# Nanobody mutations against a Woesebacteria NUDIX hydrolase

The target was a NUDIX hydrolase from Candidatus Woesebacteria.

Target sequence: MDFYDLPKGKALLVSQKALIKKQSRLLVLKNTTDNPQWELPGGLLEMGEDMESGLKREVKEETGIEISVEKLVATWDYWLESFRFKDNKVLDVRVIGLAYFCSKTGGKIKLSHEHSQYKWTTKRELLNLNLALNSKIAIKAYINNKF

Starting nanobody, numbered sequentially along the chain: QVQLQESGGGLVQAGGSLRLSCAASERISDNTLLGWFRQGPGKEREFAAAILWIGDDTYYADSVKGRFTISRDNDKNTVYLQMNSLKPDDTAVYYCAARYLYNVYGTDEPEKYKYWGQGTQVTVSS

Computed backbone of the complex, before any changes:
Amino acid sequence: MDFYDLPKGKALLVSQKALIKKQSRLLVLKNTTDNPQWELPGGLLEMGEDMESGLKREVKEETGIEISVEKLVATWDYWLESFRFKDNKVLDVRVIGLAYFCSKTGGKIKLSHEHSQYKWTTKRELLNLNLALNSKIAIKAYINNKF
Amino acid sequence: QVQLQESGGGLVQAGGSLRLSCAASERISDNTLLGWFRQGPGKEREFAAAILWIGDDTYYADSVKGRFTISRDNDKNTVYLQMNSLKPDDTAVYYCAARYLYNVYGTDEPEKYKYWGQGTQVTVSS
């Protein structure tokens, strides 16, 4: 019986984004990087968590709010060649993205240190924002109903 | 790795039209920017047009705006360059090229593109 070999120097990651609704508006967060950009709440799924718990954790960490995770509404993928991680590892990374509609069920917005601002913005305004590329891709996938 | 194959080149009279195709060997990721560069006789390779695979973001060199249209077909993993109102100055080898886009810088810079086709000759006669 042959075993699968894992590719060296490569990673496959799952990114989850929350489309948190408030009537006709969606929550976006402005990051605190050297070139600040707007992004959707969410993050990478960790090995020890199911998908719903992972998304709820990321949203709670970033915004302080609780959510219900509802319908999957888009998927996307992207490739990062020779990406440098914080520990100085350099890997070719493929990211599979999942976007879910979510509703706020509790809490008050209190941003973590990762974000300086938030706003509730319309679907139309989303593409006019200075978006981080991964969130721009997620939003385009959502707008195009891509699965 | 992605392999790119151009087709549709040929000889055409000035004022005419031609459509180039660029087929990719495998499914194209959503952050892929595919573009066309051209190299005329005695000239350096120059940008013509590019399209981001997801969405409608297109980019054109000033020299081709209004005459060339870039488009894509997801099902065929193919990008097209529709070239209208062709001029003798459009005579060149046209190369299809691809890169993964991390940010919107350098969409027209050939050194940022990692994957290249073999090229297809377009000749525009007077």

All structures and binding outcomes described here were computed predictions, not measurements.

## N31->F / G55->H / Y102->W

The nanobody's N31, in CDR1, packed against target Y78 and hydrogen-bonded to the W79 backbone. Its G55 (CDR2) grazed target K140 and N144, while Y102 (CDR3) met target L80 and bonded to the E81 backbone. Predicted affinity was far lower than for the starting design, with no reliable binding pose. Phenylalanine cannot form a side-chain hydrogen bond, one possible cause.

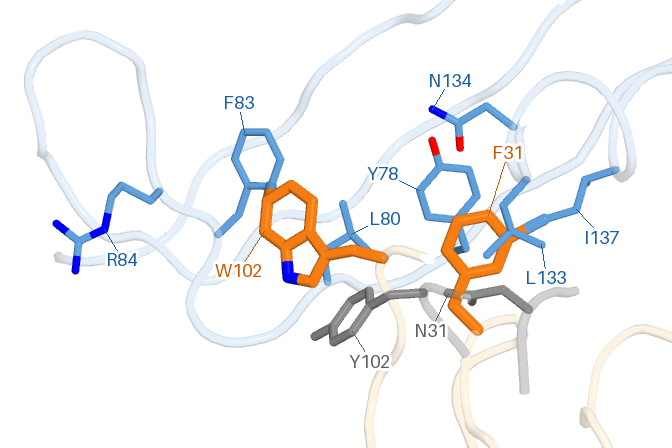
N31->F and Y102->W near target Y78, L80 and L133, with old side chains gray, new ones orange and target residues blue. The close-ups each come from a single predicted structure, whose polar contacts are dashed; the description keeps to bonds found in a majority of the models.

## Y100->R / Y115->W

In CDR3, Y100 rested against target W79 and E81, and Y115 hydrogen-bonded to E81. The variant came out behind the start in the prediction and could not be placed confidently. Although arginine might pair with E81, that apparently did not compensate for replacing both tyrosines.

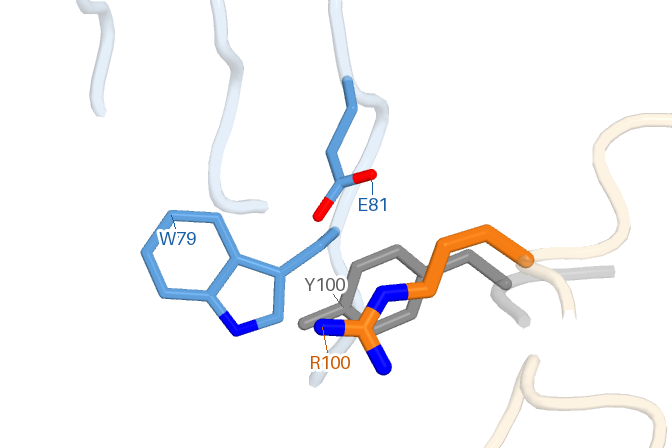
Y100->R beside target W79 and E81.

## R27->S / G55->N / Y102->W

R27, in CDR1, formed a salt bridge with target D77 but also lay near the positive R94 and K146. Binder G55 hardly touched the target, and Y102 contacted target L80 and E81. These mutations were expected to reduce affinity, and the pose was uncertain. Losing the salt bridge may have outweighed any relief from repulsion.

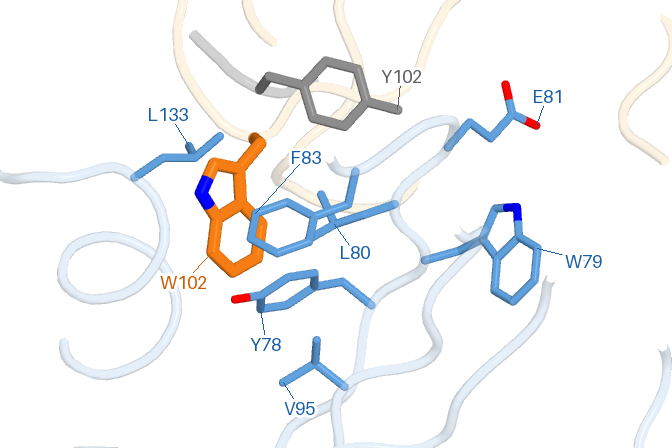
Y102->W near target L80, E81 and F83.

## D57->W / N103->W

D57, in CDR2, made salt bridges with K136 and K140 on a target helix, while N103 in CDR3 brushed target L133. The pair was predicted to diminish binding sharply. No dependable pose emerged, perhaps because a bulky, neutral ring replaced the acid between two lysines.

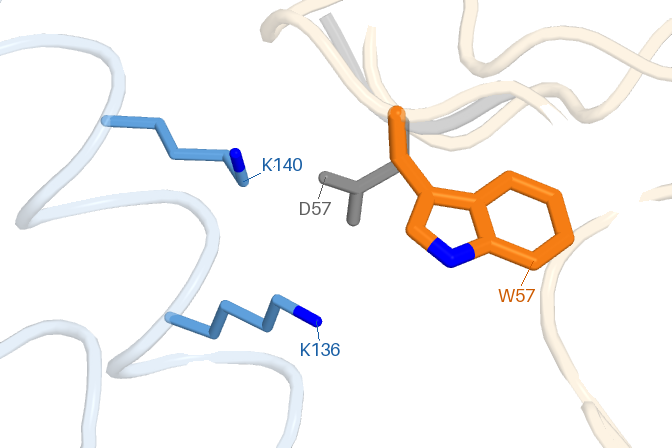
D57->W near target K136 and K140, superimposed on the earlier design's pose.

## N31->F / Y100->R

Binder N31 and Y100 both contacted target W79, through a backbone hydrogen bond and packing, respectively. The variant fell far behind the start in the prediction, without a convincing pose. Disturbing two contacts on the same strand was a plausible cause.

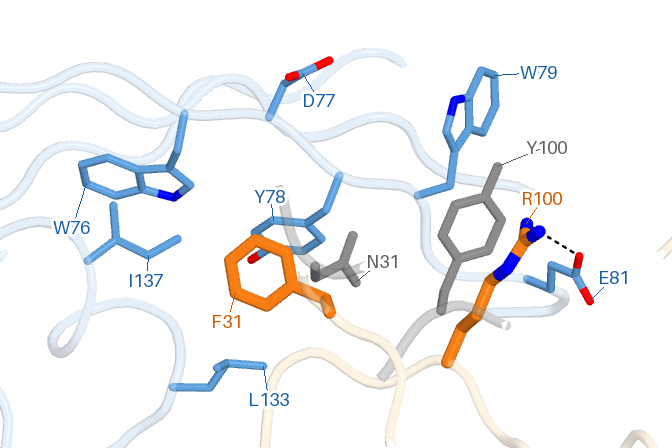
N31->F and Y100->R near target Y78, W79 and E81.

## Y100->S / N103->R

Binder Y100 lay against target W79 and E81, whereas N103 only skimmed L133. Predicted affinity was higher, and this variant became the current lead.

S100 packed against target L80 and hydrogen-bonded to E81, including its backbone, while R103 found no stable partner. The pose shifted: binder D30 gave up its packing on target W76 and its backbone bond to D77, gaining contacts with I137 and a salt bridge to K140. The smaller serine may have allowed this reseating, though neither mutation was tested alone.

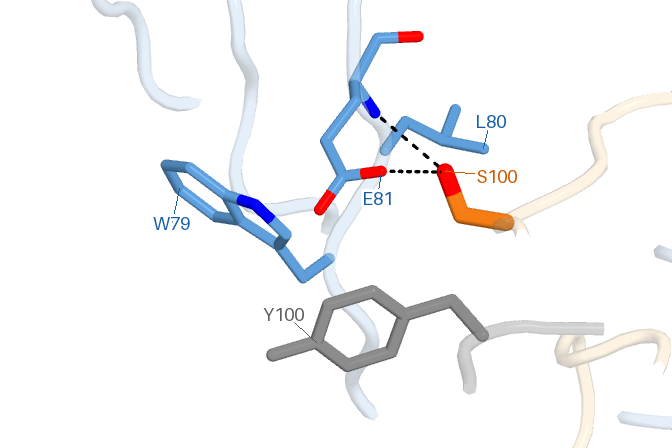
Y100->S beside target W79, L80 and E81.

## N31->F / S100->R

In the current lead, N31 still engaged target Y78 and W79, and S100 bonded to E81. Predicted affinity dropped steeply, and the model found no trustworthy pose. Two compact hydrogen-bonding residues had become much larger, which probably disrupted the fit.

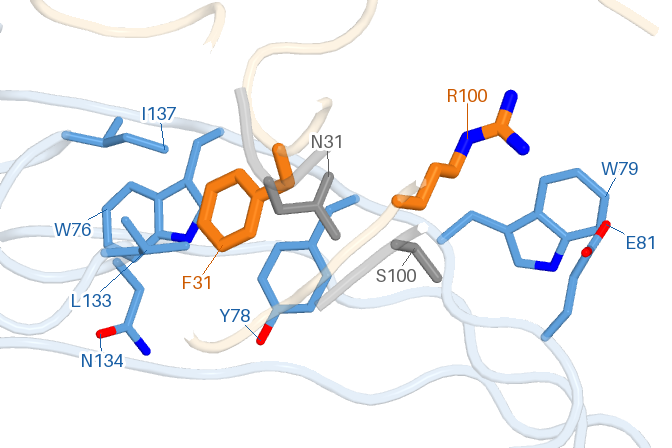
N31->F and S100->R near target Y78, W79 and E81.

## S29->Y / S100->D / K114->T

S29, in CDR1, had no lasting target contact. Binder S100 bonded to target E81, which K114 in CDR3 touched lightly. The combination was expected to reduce affinity greatly and gave no clear pose. Adding an acid and removing a positive charge beside E81 may have caused repulsion.

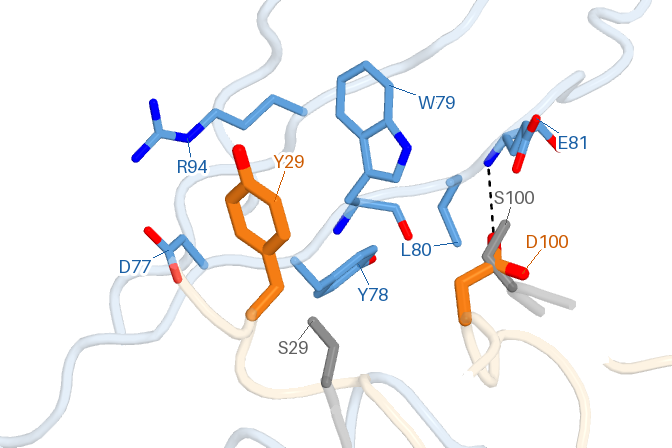
S100->D and S29->Y near target D77, W79 and E81.

## N31->Y / L52->H / I54->L

Binder N31 held the target strand at Y78 and W79. In CDR2, L52 packed against target L133, and I54 against K136, I137 and K140. This variant came out far behind in the prediction, its placement unresolved. Polar histidine might have suited L133 poorly, and N31's hydrogen bond was again at risk.

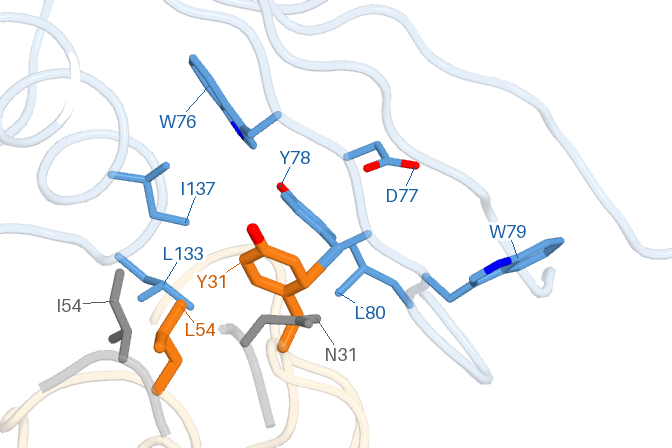
N31->Y and I54->L near target Y78, W79 and I137.

## I54->W / R103->Y

Binder I54 sat against target K136, I137 and K140, while R103 had no consistent contact. Predicted affinity was much lower, with no credible pose. Tryptophan may have been too large for that spot on the helix.

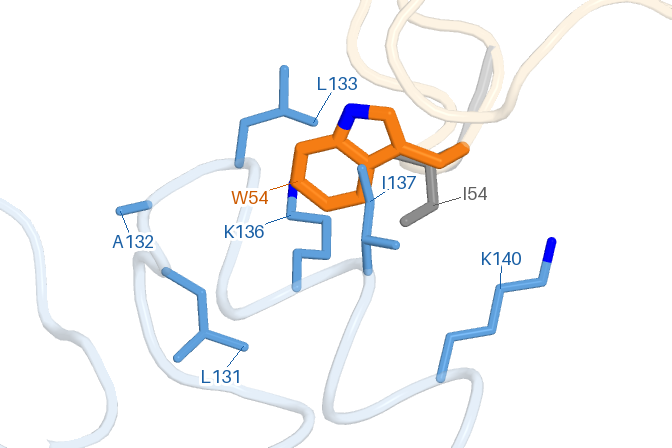
I54->W near target K136, I137 and K140, overlaid on the earlier design's pose.

## I54->V / S100->Y / Y102->S

Binder I54 contacted the target helix, S100 engaged target L80 and E81, and Y102 packed against L80 and F83. These mutations were expected to enhance affinity, and the variant, which retained R103, became the current lead.

V54 kept all of isoleucine's helix partners. The restored Y100 packed against target W79 and E81, S102 touched L80, and binder K114 regained a salt bridge to E81. Shrinking residue 102 may have helped the loop accommodate tyrosine at 100, but the individual contributions could not be separated.

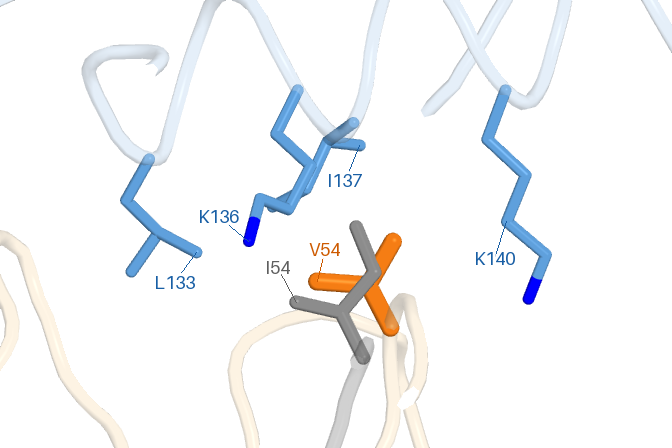
I54->V beside target K136, I137 and K140.

## D30->W / N31->K / Y100->H

In CDR1, D30 touched target I137 and formed a salt bridge with K140. Binder N31 and Y100 engaged the strand around target W79. The set was predicted to diminish binding severely, leaving the pose undetermined. Removing an acid and adding lysine probably suited the nearby lysine-bearing helix poorly.

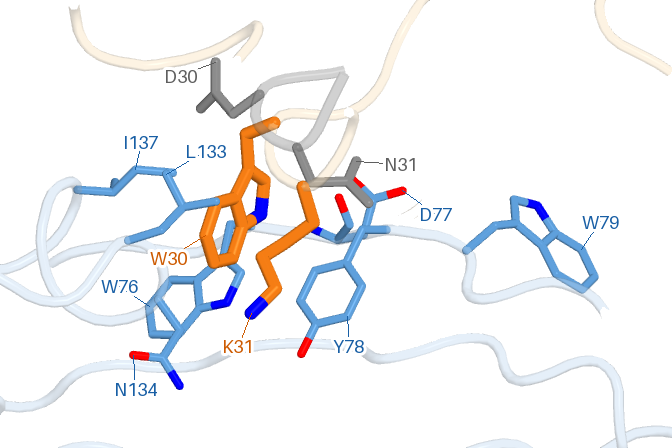
N31->K and D30->W near target Y78, W79 and I137.

## L52->W / R103->L / K114->A

Binder L52 packed against target L133, R103 grazed it, and K114 paired with target E81. The prediction put this variant far behind the current lead and offered no reliable pose. Alanine could not keep the salt bridge, and tryptophan may have crowded L133.

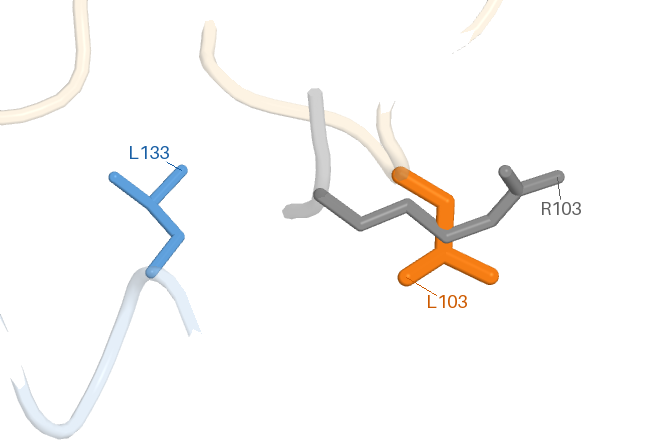
R103->L near target L133, placed on the earlier design's pose.

## D30->E / V54->A / L101->R

Binder D30 and V54 both contacted target I137 and K140, while L101 in CDR3 lightly touched L80 and L133. Predicted affinity fell substantially, and the pose was doubtful. Alanine offered less packing surface, and arginine brought charge near two target leucines; either could have hurt.

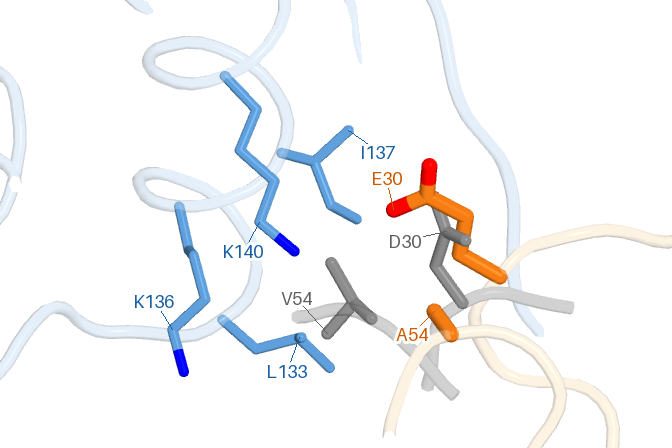
V54->A and D30->E near target K136, I137 and K140.

## N31->D / L52->F

Binder N31 bonded to the target's W79 backbone, and L52 rested on L133. A large reduction in affinity was expected, with no well-defined pose. Aspartate matches asparagine's size but lacks its hydrogen-bond donor, which may have mattered as much as the added bulk at 52.

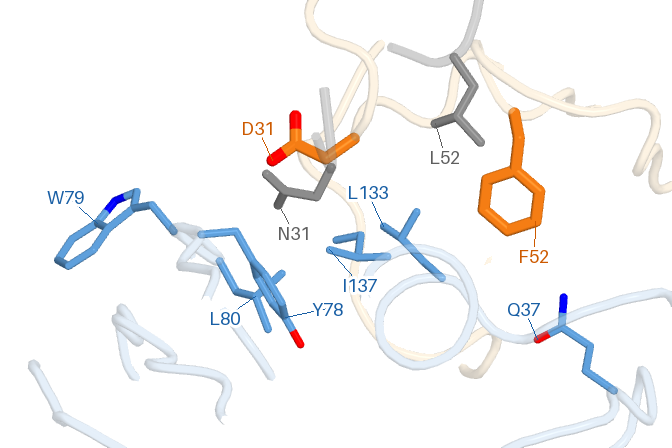
N31->D and L52->F near target Y78, W79 and L133.

## D30->V / N31->Y / Y100->R

Binder D30 paired with target K140, N31 engaged Y78 and W79, and Y100 packed against W79 and E81. Predicted affinity was far lower, and no pose was convincing. Altering helix and strand contacts together probably left too little support.

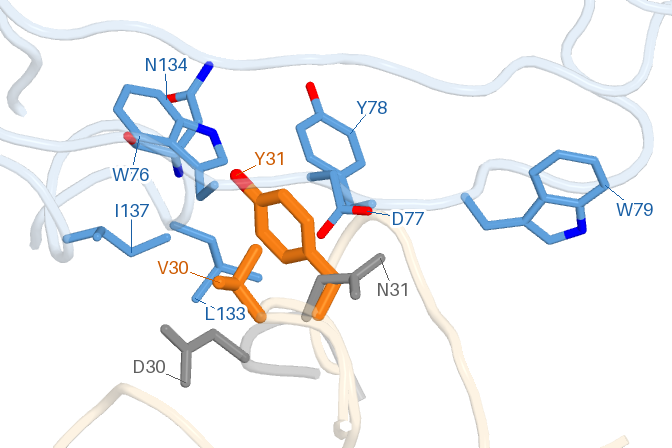
N31->Y and D30->V near target Y78, W79 and I137.

## S29->Y / L34->M / G55->D

Binder S29 just reached target Y78, while L34 (CDR1) and G55 had no persistent target contact. These mutations were predicted to boost binding, and the variant became the current lead.

Y29 packed along target D77, Y78 and W79, and D55 formed a salt bridge with K136, although binder D30 lost its bridge to K140. The new packing and charge pairing plausibly explained the gain; M34 made no steady contact. The earlier variant containing Y29 may therefore have suffered from its accompanying mutations near target E81.

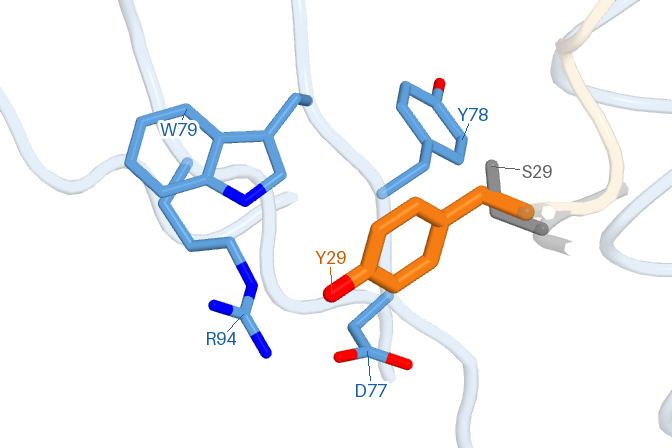
S29->Y beside target D77, Y78, W79 and R94.

## What the predictions favored

The best design carried S29->Y / L34->M / I54->V / G55->D / Y102->S / N103->R. Its predicted affinity was far higher than the start's, with moderate confidence in the modelled interface.

Best design: QVQLQESGGGLVQAGGSLRLSCAASERIYDNTLMGWFRQGPGKEREFAAAILWVDDDTYYADSVKGRFTISRDNDKNTVYLQMNSLKPDDTAVYYCAARYLSRVYGTDEPEKYKYWGQGTQVTVSS

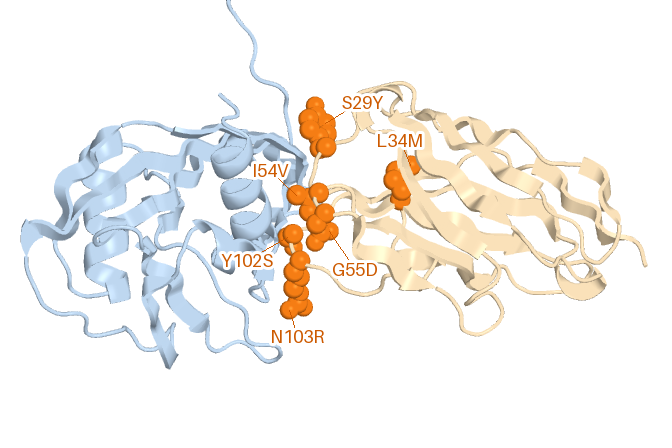
The whole complex, with the target pale blue, the binder pale orange and side chains that differ from the start as orange spheres.

Along the target's D77–W79 strand, the predictions favored a positive binder residue at 27, an aromatic at 29 and asparagine at 31. Every variant replacing N31 came out behind, though none changed it alone. Around target E81, they favored the binder's K114 and Y115, with tyrosine or, in one context, serine at 100.

On the helix spanning target L133 to K140, they favored moderately sized aliphatic side chains at binder 52 and 54, aspartate at 55 facing K136, and D30 beside I137. Since mutations always came in groups, the warnings remained tentative: the predictions disfavored bulky rings at 52 or 54, arginine or aspartate at 100, and removing the charges at 27, 57 or 114.